Engineer: The target is a putative Sigma-70 region 4 type 2 from Sporomusaceae.

Target sequence: MNQYCDDRQASTNEYTVEQITSIIKHYDELYSIVQVTAVNFDKIRSASAINTKEDILCTLVDVDQSIAILSPLQQKILNMLKSGHNSSEICLDLQLNTARLKYTMKRALVFITNYLNADKTAKVRNTGR

Starting minibinder sequence: SVSKSAVEFFRWIVNQLFPELPEKVLEQFVKQFKREGFTREERIAVIKKSLVEIKKYLEKANQ

Backbone model:
Amino acid sequence: MNQYCDDRQASTNEYTVEQITSIIKHYDELYSIVQVTAVNFDKIRSASAINTKEDILCTLVDVDQSIAILSPLQQKILNMLKSGHNSSEICLDLQLNTARLKYTMKRALVFITNYLNADKTAKVRNTGR
Amino acid sequence: SVSKSAVEFFRWIVNQLFPELPEKVLEQFVKQFKREGFTREERIAVIKKSLVEIKKYLEKANQ
């Protein structure tokens, strides 16, 4: 019969903090990649993929919305990260030391990762073939 | 570091577009991001090229 061992762990499909950090750091790159492949996206993506350009763009919207519910300081930090600023630039602009930035940013990234995972679990879609 | 986040970014986008790609094959594509010194434009170009190559791989596997 069918082997569906590949779907055995919902946690393998959950966001990690590293993934969310990478999506934020490469926010404009992701946007650029999706737009450049938009004309050929149906030709590129696999037939079993359920994600479209719109679904990927919705992920970026979800990231933006998750940032909006953070504390004011956390929002400033993550919005600067999203805009491509490095830690030194963020520390200088917000008058934070490195330790304070690292701690505050980590807490924010963990929070939005958990937030996005709760939303993703509710939206799990079956891939039709 | 940037190379570390670029690898995680690449894994994520491939998993969105090609969920059926075997992890062993994904890791072969990931190896190209272990280099340092990618500019942003080089990283985008390598990702786009890799997405096309993954599609071609999967089309051959489905023949």
């Amino acid at each position: 019969m069918n082997q569906y061992c590949d779907d055995r762990q919902a946690s393998t499909n959950e966001y990690t903090v590293e993934q969310i950090t990478s999506i934020i750091k490469h926010y404009d790159e992701l946007y650029s990649i999706v737009q450049v492949t938009a004309v050929n996206f149906d030709k590129i993506r696999s037939a079993s993929a359920i994600n479209t350009k719109e679904d990927i763009l919705c992920t970026l919207v979800d990231v933006d919305q998750s940032i909006a519910i953070l504390s004011p300081l956390q929002q400033k930090i993550l919005n600067m990260l999203k805009s491509g600023h490095n830690s030194s630039e963020i520390c200088l602009d917000l008058q934070l030391n490195t330790a304070r930035l690292k701690y505050t940013m980590k807490r924010a990234l963990v929070f939005i990762t958990n937030y996005l995972n709760a939303d993703k679990t509710a939206k799990v879609r079956n891939t039709g073939r | 570091s940037v190379s570390k986040s670029a690898v995680e970014f690449f894994r994520w986008i491939v998993n969105q577009l090609f969920p059926e790609l075997p992890e062993k094959v994904l890791e072969q594509f990931v190896k190209q991001f272990k280099r340092e010194g990618f500019t942003r434009e080089e990283r985008i170009a390598v990702i786009k090229k890799s997405l096309v190559e993954i599609k071609k791989y999967l089309e051959k596997a489905n023949q």

Analyst: All structures and substitution effects here are inferred from computational predictions, not measured.

Engineer: I need a binder at least as good as the starting design, our baseline. Does Glu20Leu clear that bar?

Analyst: No, it is predicted to fall short. Glu20, in a binder loop, hydrogen-bonds to the target's Ser46 and Ser48. A leucine side chain cannot make those bonds, which may explain the decline, though the variant has no reliable modelled placement. Glu20 stays.

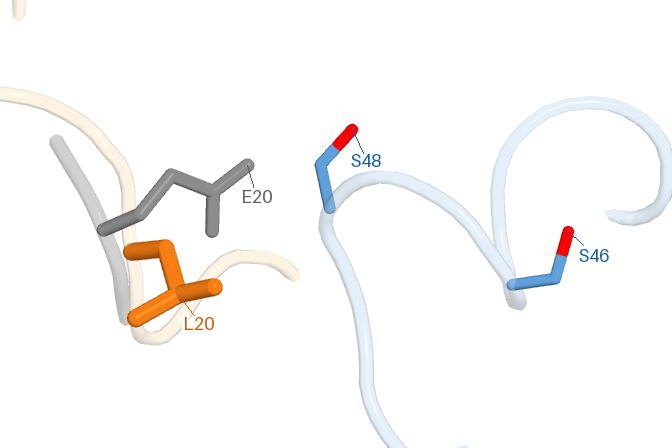
Glu20Leu beside target Ser46 and Ser48, with the old side chain gray, the new one orange and target residues blue. Throughout, dashed lines are the polar contacts of just the one model drawn; the text counts only contacts that most of the models share.

Engineer: How does Glu8Ile stack up against the baseline on binding?

Analyst: Ahead of it, in the predictions. Glu8, on the binder's first helix, only grazes target Glu18 and Ser22. Isoleucine rests against both and against Gln19, although binder Phe18 loses contact with target Arg45. The gain plausibly comes from fuller packing and from removing a negative charge near Glu18. Glu8Ile joins the baseline.

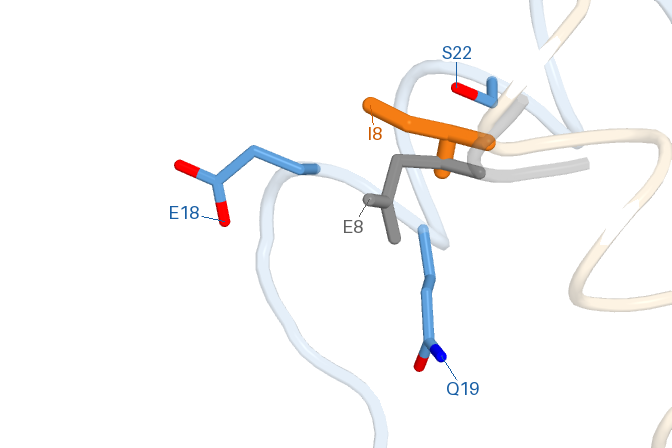
Glu8Ile with target Glu18, Gln19 and Ser22.

Engineer: Suppose Ile8Leu were present. Would this become a poorer binder?

Analyst: Yes, a poorer one is predicted. Leucine keeps the contact with target Glu18 but loses Gln19 and Ser22. It matches isoleucine in size and is also hydrophobic, so shape probably matters: branching next to the backbone seems to fit this patch better. Ile8 stays.

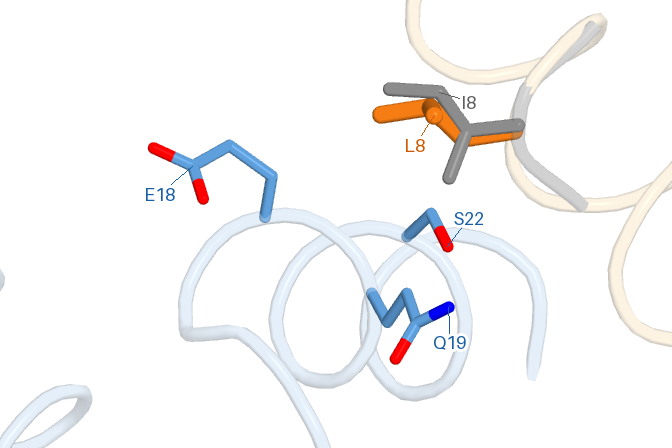
Ile8Leu with target Glu18, Gln19 and Ser22.

Engineer: Any binding penalty from Leu17Glu?

Analyst: Yes, a large predicted penalty. Leu17, at the end of the binder's first helix, nestles against target Phe41, Ile44 and Thr52. With glutamate, the binder cannot be placed with confidence. A charge is probably costly on this largely nonpolar surface, where it would shed water with little in return.

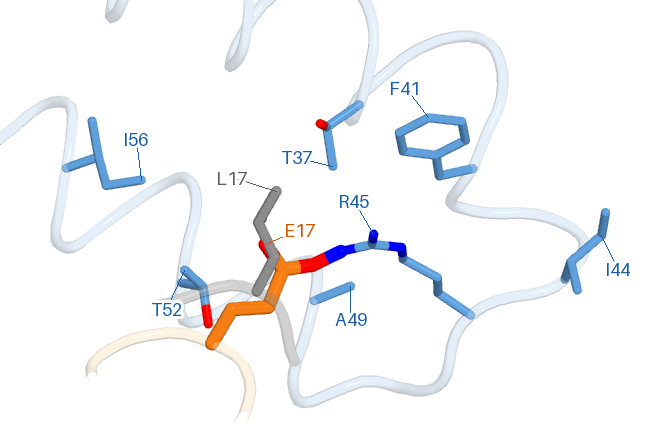
Leu17Glu among target residues including Phe41, Ile44 and Thr52.

Engineer: If we introduce Trp12Ser, should we expect the binder to improve?

Analyst: No, expect a steep decline. Trp12 reaches from the binder's first helix to target Tyr15, Ile23, Leu30 and Thr59. The serine variant's position is uncertain, but so small and polar a side chain would presumably leave that mostly hydrophobic pocket unfilled.

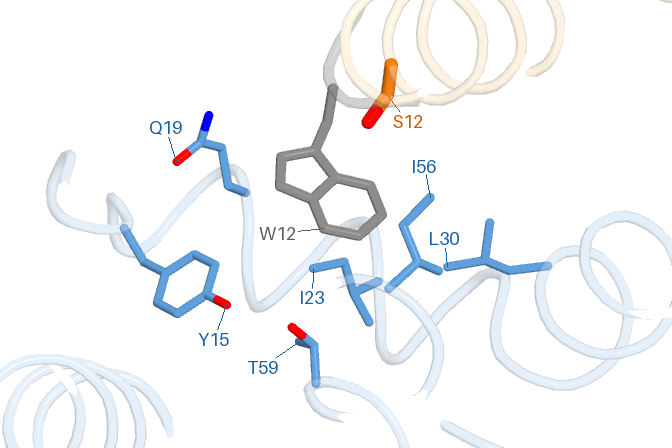
Trp12Ser among target residues including Tyr15, Ile23, Leu30 and Thr59.

Engineer: What happens to affinity with Trp12Leu instead?

Analyst: Predicted affinity falls sharply, and again no dependable binding arrangement emerges. Leucine is hydrophobic, so that property alone appears insufficient. Taken with the serine round, this suggests the pocket needs tryptophan's broad, flat ring to span it. The baseline keeps Trp12.

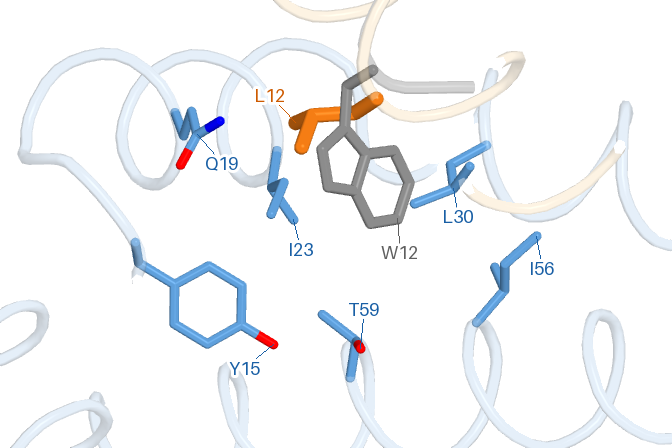
Trp12Leu among target residues including Tyr15, Ile23, Leu30 and Thr59.

Engineer: Does Ser5Lys give me a binder at least as good as the baseline?

Analyst: No, it is predicted to fall far short. Ser5, early in the binder's first helix, hydrogen-bonds to target His26 and makes a backbone hydrogen bond with target Ser22. How the lysine variant would sit is unclear. Its long, charged side chain probably cannot fit where serine makes these short-range bonds.

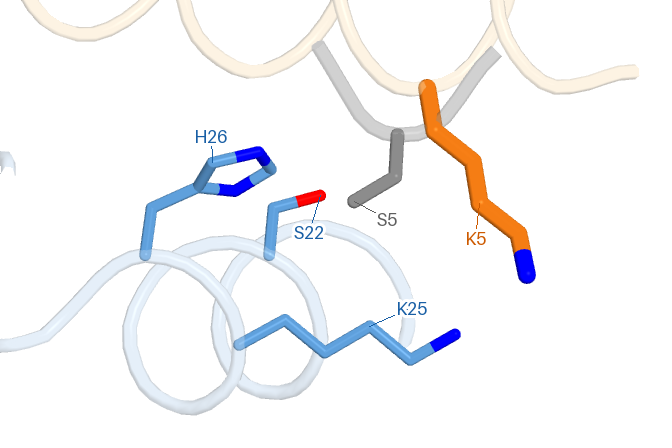
Ser5Lys with target Ser22, Lys25 and His26.

Engineer: How does Phe9Asn compare with the baseline on binding?

Analyst: Far behind it, as modelled. Phe9, on the binder's first helix, lies against His26, Glu29, Leu30 and Ile33 along a target helix. With asparagine there is no trustworthy model of the complex. A small polar amide likely cannot replace the nonpolar surface that the ring supplies.

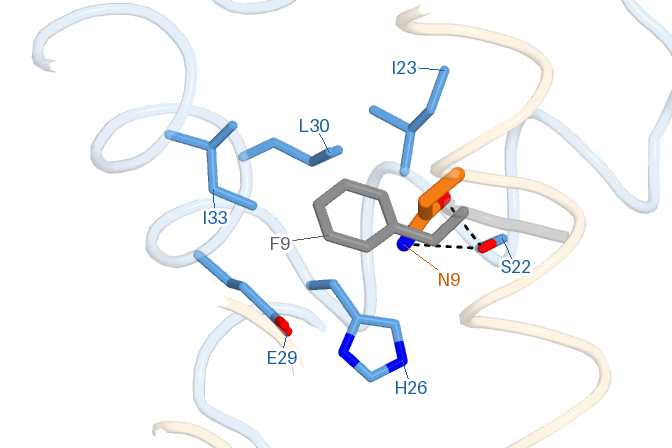
Phe9Asn among target residues including His26, Glu29, Leu30 and Ile33.

Engineer: Suppose the binder carried Pro19Gln. Would it bind more poorly?

Analyst: Yes, much more poorly, by prediction. Pro19 sits in the loop after the binder's first helix and has no consistent target contact in the baseline, while the variant has no well-defined placement. Contacts therefore don't explain the result. Proline restricts the backbone, so it may help hold the loop in shape.

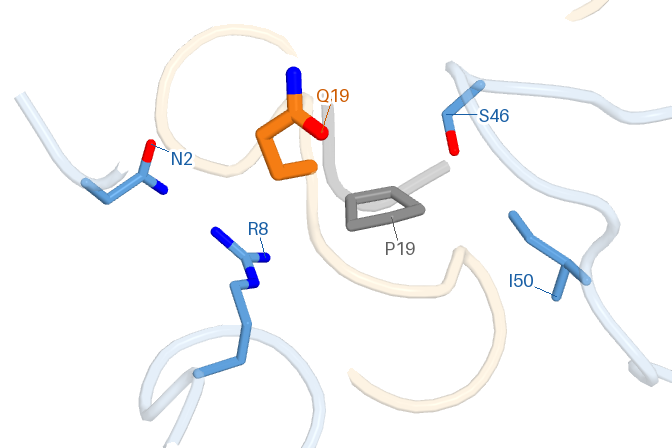
Pro19Gln, with the variant laid onto the earlier design's pose, alongside target Asn2, Arg8, Ser46 and Ile50.

Engineer: Is there a binding penalty from Ile44Asn in the binder?

Analyst: Yes, a penalty is predicted. At this third-helix position, both side chains touch target Glu29, but other contacts shift. Binder Arg40 stops packing against target Glu29, and binder Ile47 leaves target Ile33. Meanwhile binder Phe9 meets target Ser22, binder Leu51 meets target Ile33, and binder Lys48 hydrogen-bonds to target Ser32. The polar replacement may seat the helix less favorably despite those additions. The baseline is unchanged.

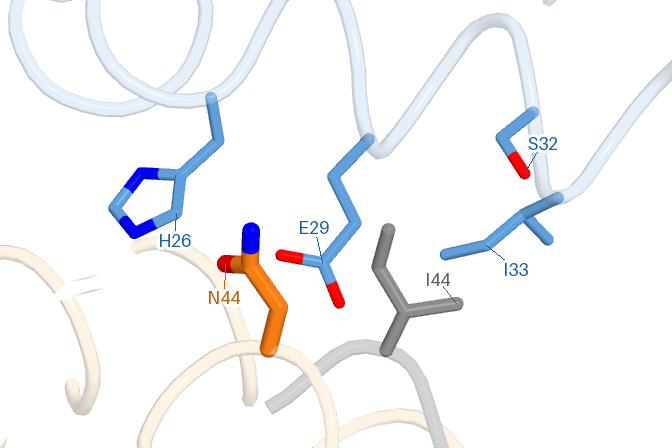
Binder Ile44Asn with target His26, Glu29, Ser32 and Ile33.

Engineer: Should we expect an improvement from Gln16Leu?

Analyst: No, expect a large decline. Gln16, late in the binder's first helix, only brushes target Thr52, and the leucine variant cannot be reliably positioned. So light a contact doesn't account for the drop, though glutamine's polar amide may matter here.

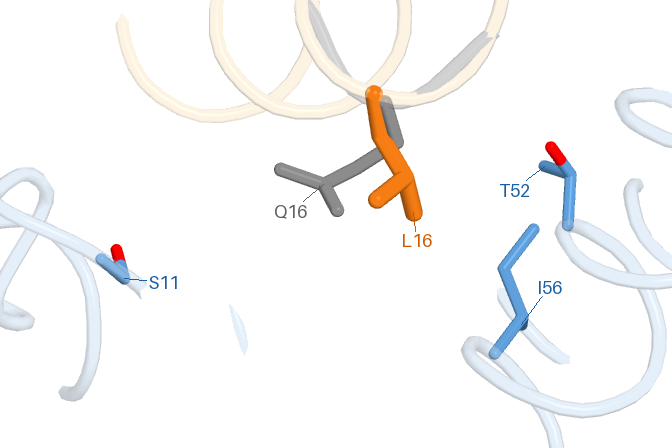
Gln16Leu with target Ser11, Thr52 and Ile56.

Engineer: What happens to affinity when Leu17Phe is introduced?

Analyst: Predicted affinity rises. Phenylalanine keeps leucine's contacts with target Phe41 and Thr52, gives up target Ile44, and reaches Thr37 and Ile56. Binder Gln16 also gains a backbone hydrogen bond with target Thr52, while binder Trp12 loses target Thr59. The larger ring seems to fill this nonpolar patch better, consistent with glutamate's poor showing. The baseline now carries Glu8Ile and Leu17Phe.

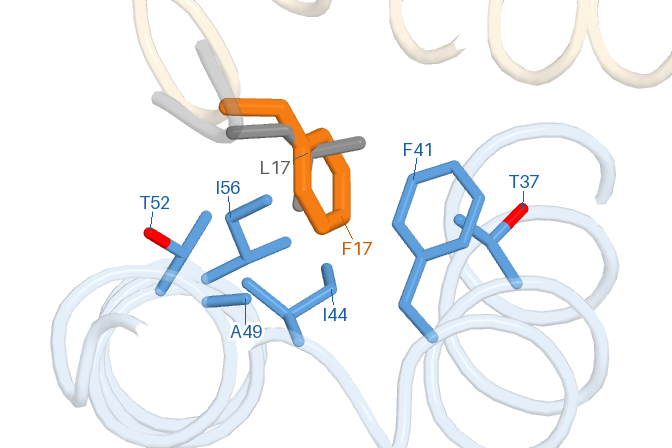
Leu17Phe among target residues including Thr37, Phe41, Ile44, Thr52 and Ile56.

Engineer: I need to at least match that new baseline. Does Gln16His manage it?

Analyst: No, the prediction puts it far below. Binder Gln16 now leans on target Ile56 as well as making its backbone hydrogen bond with Thr52. Histidine leaves the binding arrangement unresolved. Polarity alone is apparently not enough, and a rigid ring may lack glutamine's reach and flexibility.

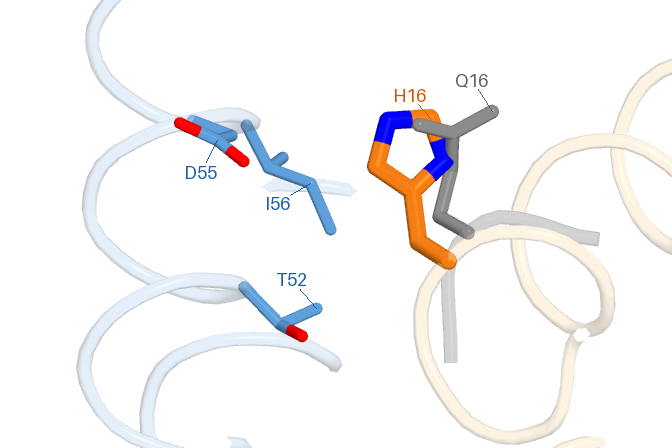
Gln16His with target Thr52, Asp55 and Ile56.

Engineer: Where does Ala6His stand against the baseline?

Analyst: Far behind in predicted binding. Ala6, on the binder's first helix, scarcely reaches target His26, whereas histidine presses against it. That added contact doesn't explain the loss by itself. One possibility is that the ring crowds a residue that binder Ser5 and Phe9 already engage.

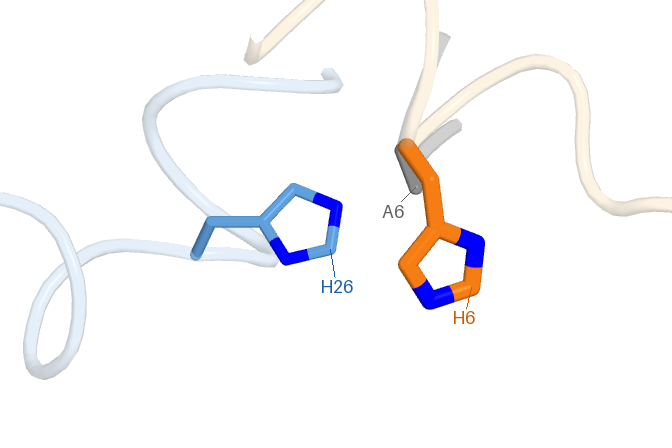
Ala6His with target His26.

Engineer: Suppose Gln16Val were present. Would the binder be poorer for it?

Analyst: Yes, it is modelled as much poorer. Valine touches target Thr52 and Ile56, but the backbone hydrogen bond with Thr52 disappears, and binder Trp12 loses contact with target Gln19. Since leucine and histidine also fare badly, this position seems to need glutamine's particular combination of length, flexibility and polarity. Gln16 stays.

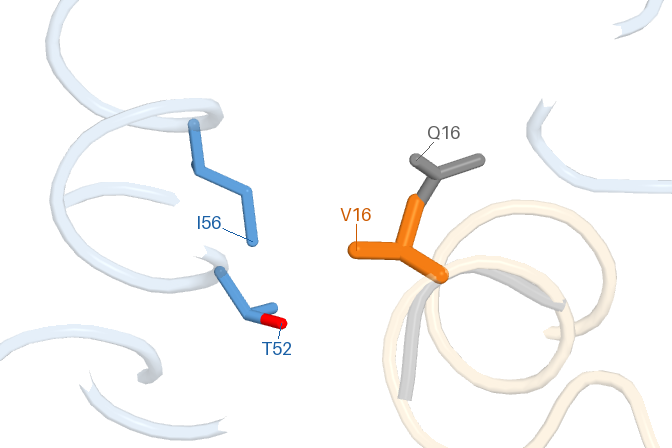
Gln16Val with target Thr52 and Ile56.

Engineer: Does Phe9Tyr carry any binding penalty?

Analyst: Yes, a heavy one in the predictions. The ring still meets target His26, Leu30 and Ile33, but a hydrogen bond replaces the packing against Glu29. Binder Ser5 gains a hydrogen bond to target Ser22, and binder Trp12 trades target Gln19 for Thr59. Accommodating the hydroxyl may cost more than the new bonds return. With the asparagine result, that points to a need for a nonpolar ring, and Phe9 stays.

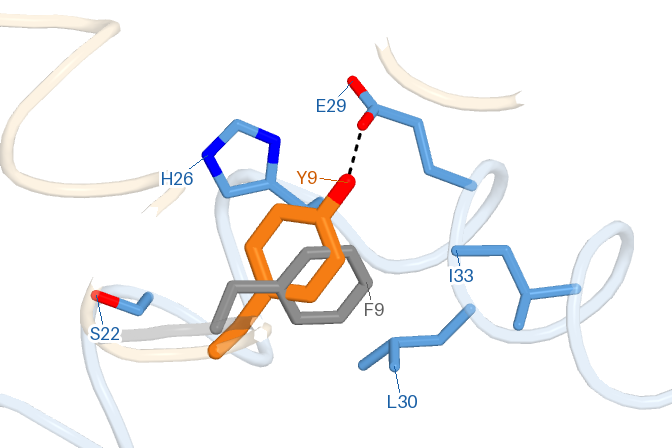
Phe9Tyr with target Ser22, His26, Glu29, Leu30 and Ile33.

Engineer: If we introduce Lys48Leu, should we expect the binder to improve?

Analyst: Yes, improvement is expected. From the binder's third helix, lysine and leucine both lie against target Ile33 and Val36. The partners are the same, so the likely benefit is chemical: leucine covers these hydrophobic side chains without bringing a charge near them. Binder Ser5 also gains packing against target Ser22. Lys48Leu joins the baseline.

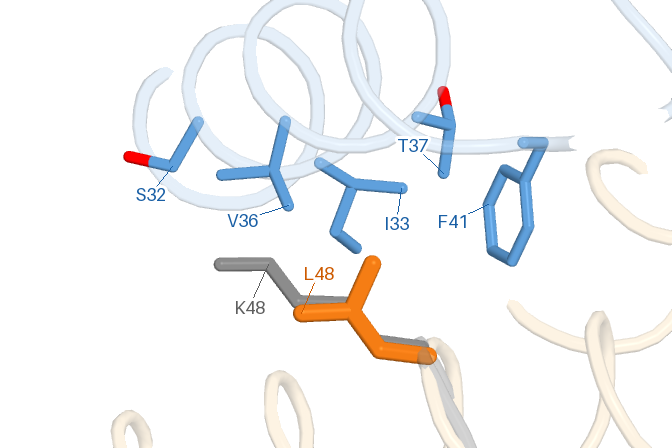
Lys48Leu among target residues including Ile33 and Val36.

Engineer: Which design comes out best overall?

Analyst: The one combining Glu8Ile, Leu17Phe and Lys48Leu. It ranks far above the start in predicted binding, and its interface is modelled with confidence.

Its sequence: SVSKSAVIFFRWIVNQFFPELPEKVLEQFVKQFKREGFTREERIAVILKSLVEIKKYLEKANQ

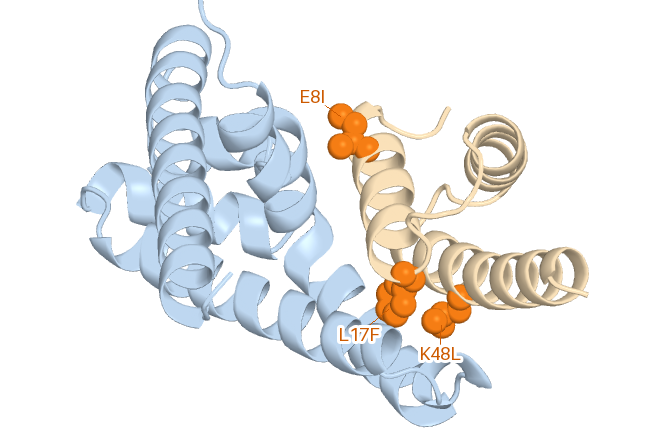
The whole final complex, with the target pale blue, the binder pale orange and side chains that differ from the start as orange spheres.

Engineer: So what does this target want from a binder?

Analyst: The predictions favor a closely fitted hydrophobic face on the binder's first helix. That means isoleucine at 8 against target Glu18, Gln19 and Ser22; phenylalanine at 9 against target His26, Glu29, Leu30 and Ile33; tryptophan at 12 in the pocket around target Tyr15, Ile23 and Leu30; and phenylalanine at 17 against target Thr37, Thr52 and Ile56. Around that face, they favor a small hydrogen-bonding serine at 5, alanine at 6 and glutamine at 16, with Pro19 and Glu20 retained in the loop.

On the binder's third helix, they favor nonpolar side chains, with Ile44 against target Glu29 and Ile33, and Leu48 against target Ile33 and Val36. Binder Arg40 and Arg43 form modelled salt bridges with target Asp28 and Glu29, respectively, though no round tests their contribution.

The predictions disfavor shrinking the binder's aromatics at 9 and 12, adding bulk at 5 or 6, replacing Gln16, placing a negative charge at 17, or making 9 or 44 more polar, even when that brings a new hydrogen bond.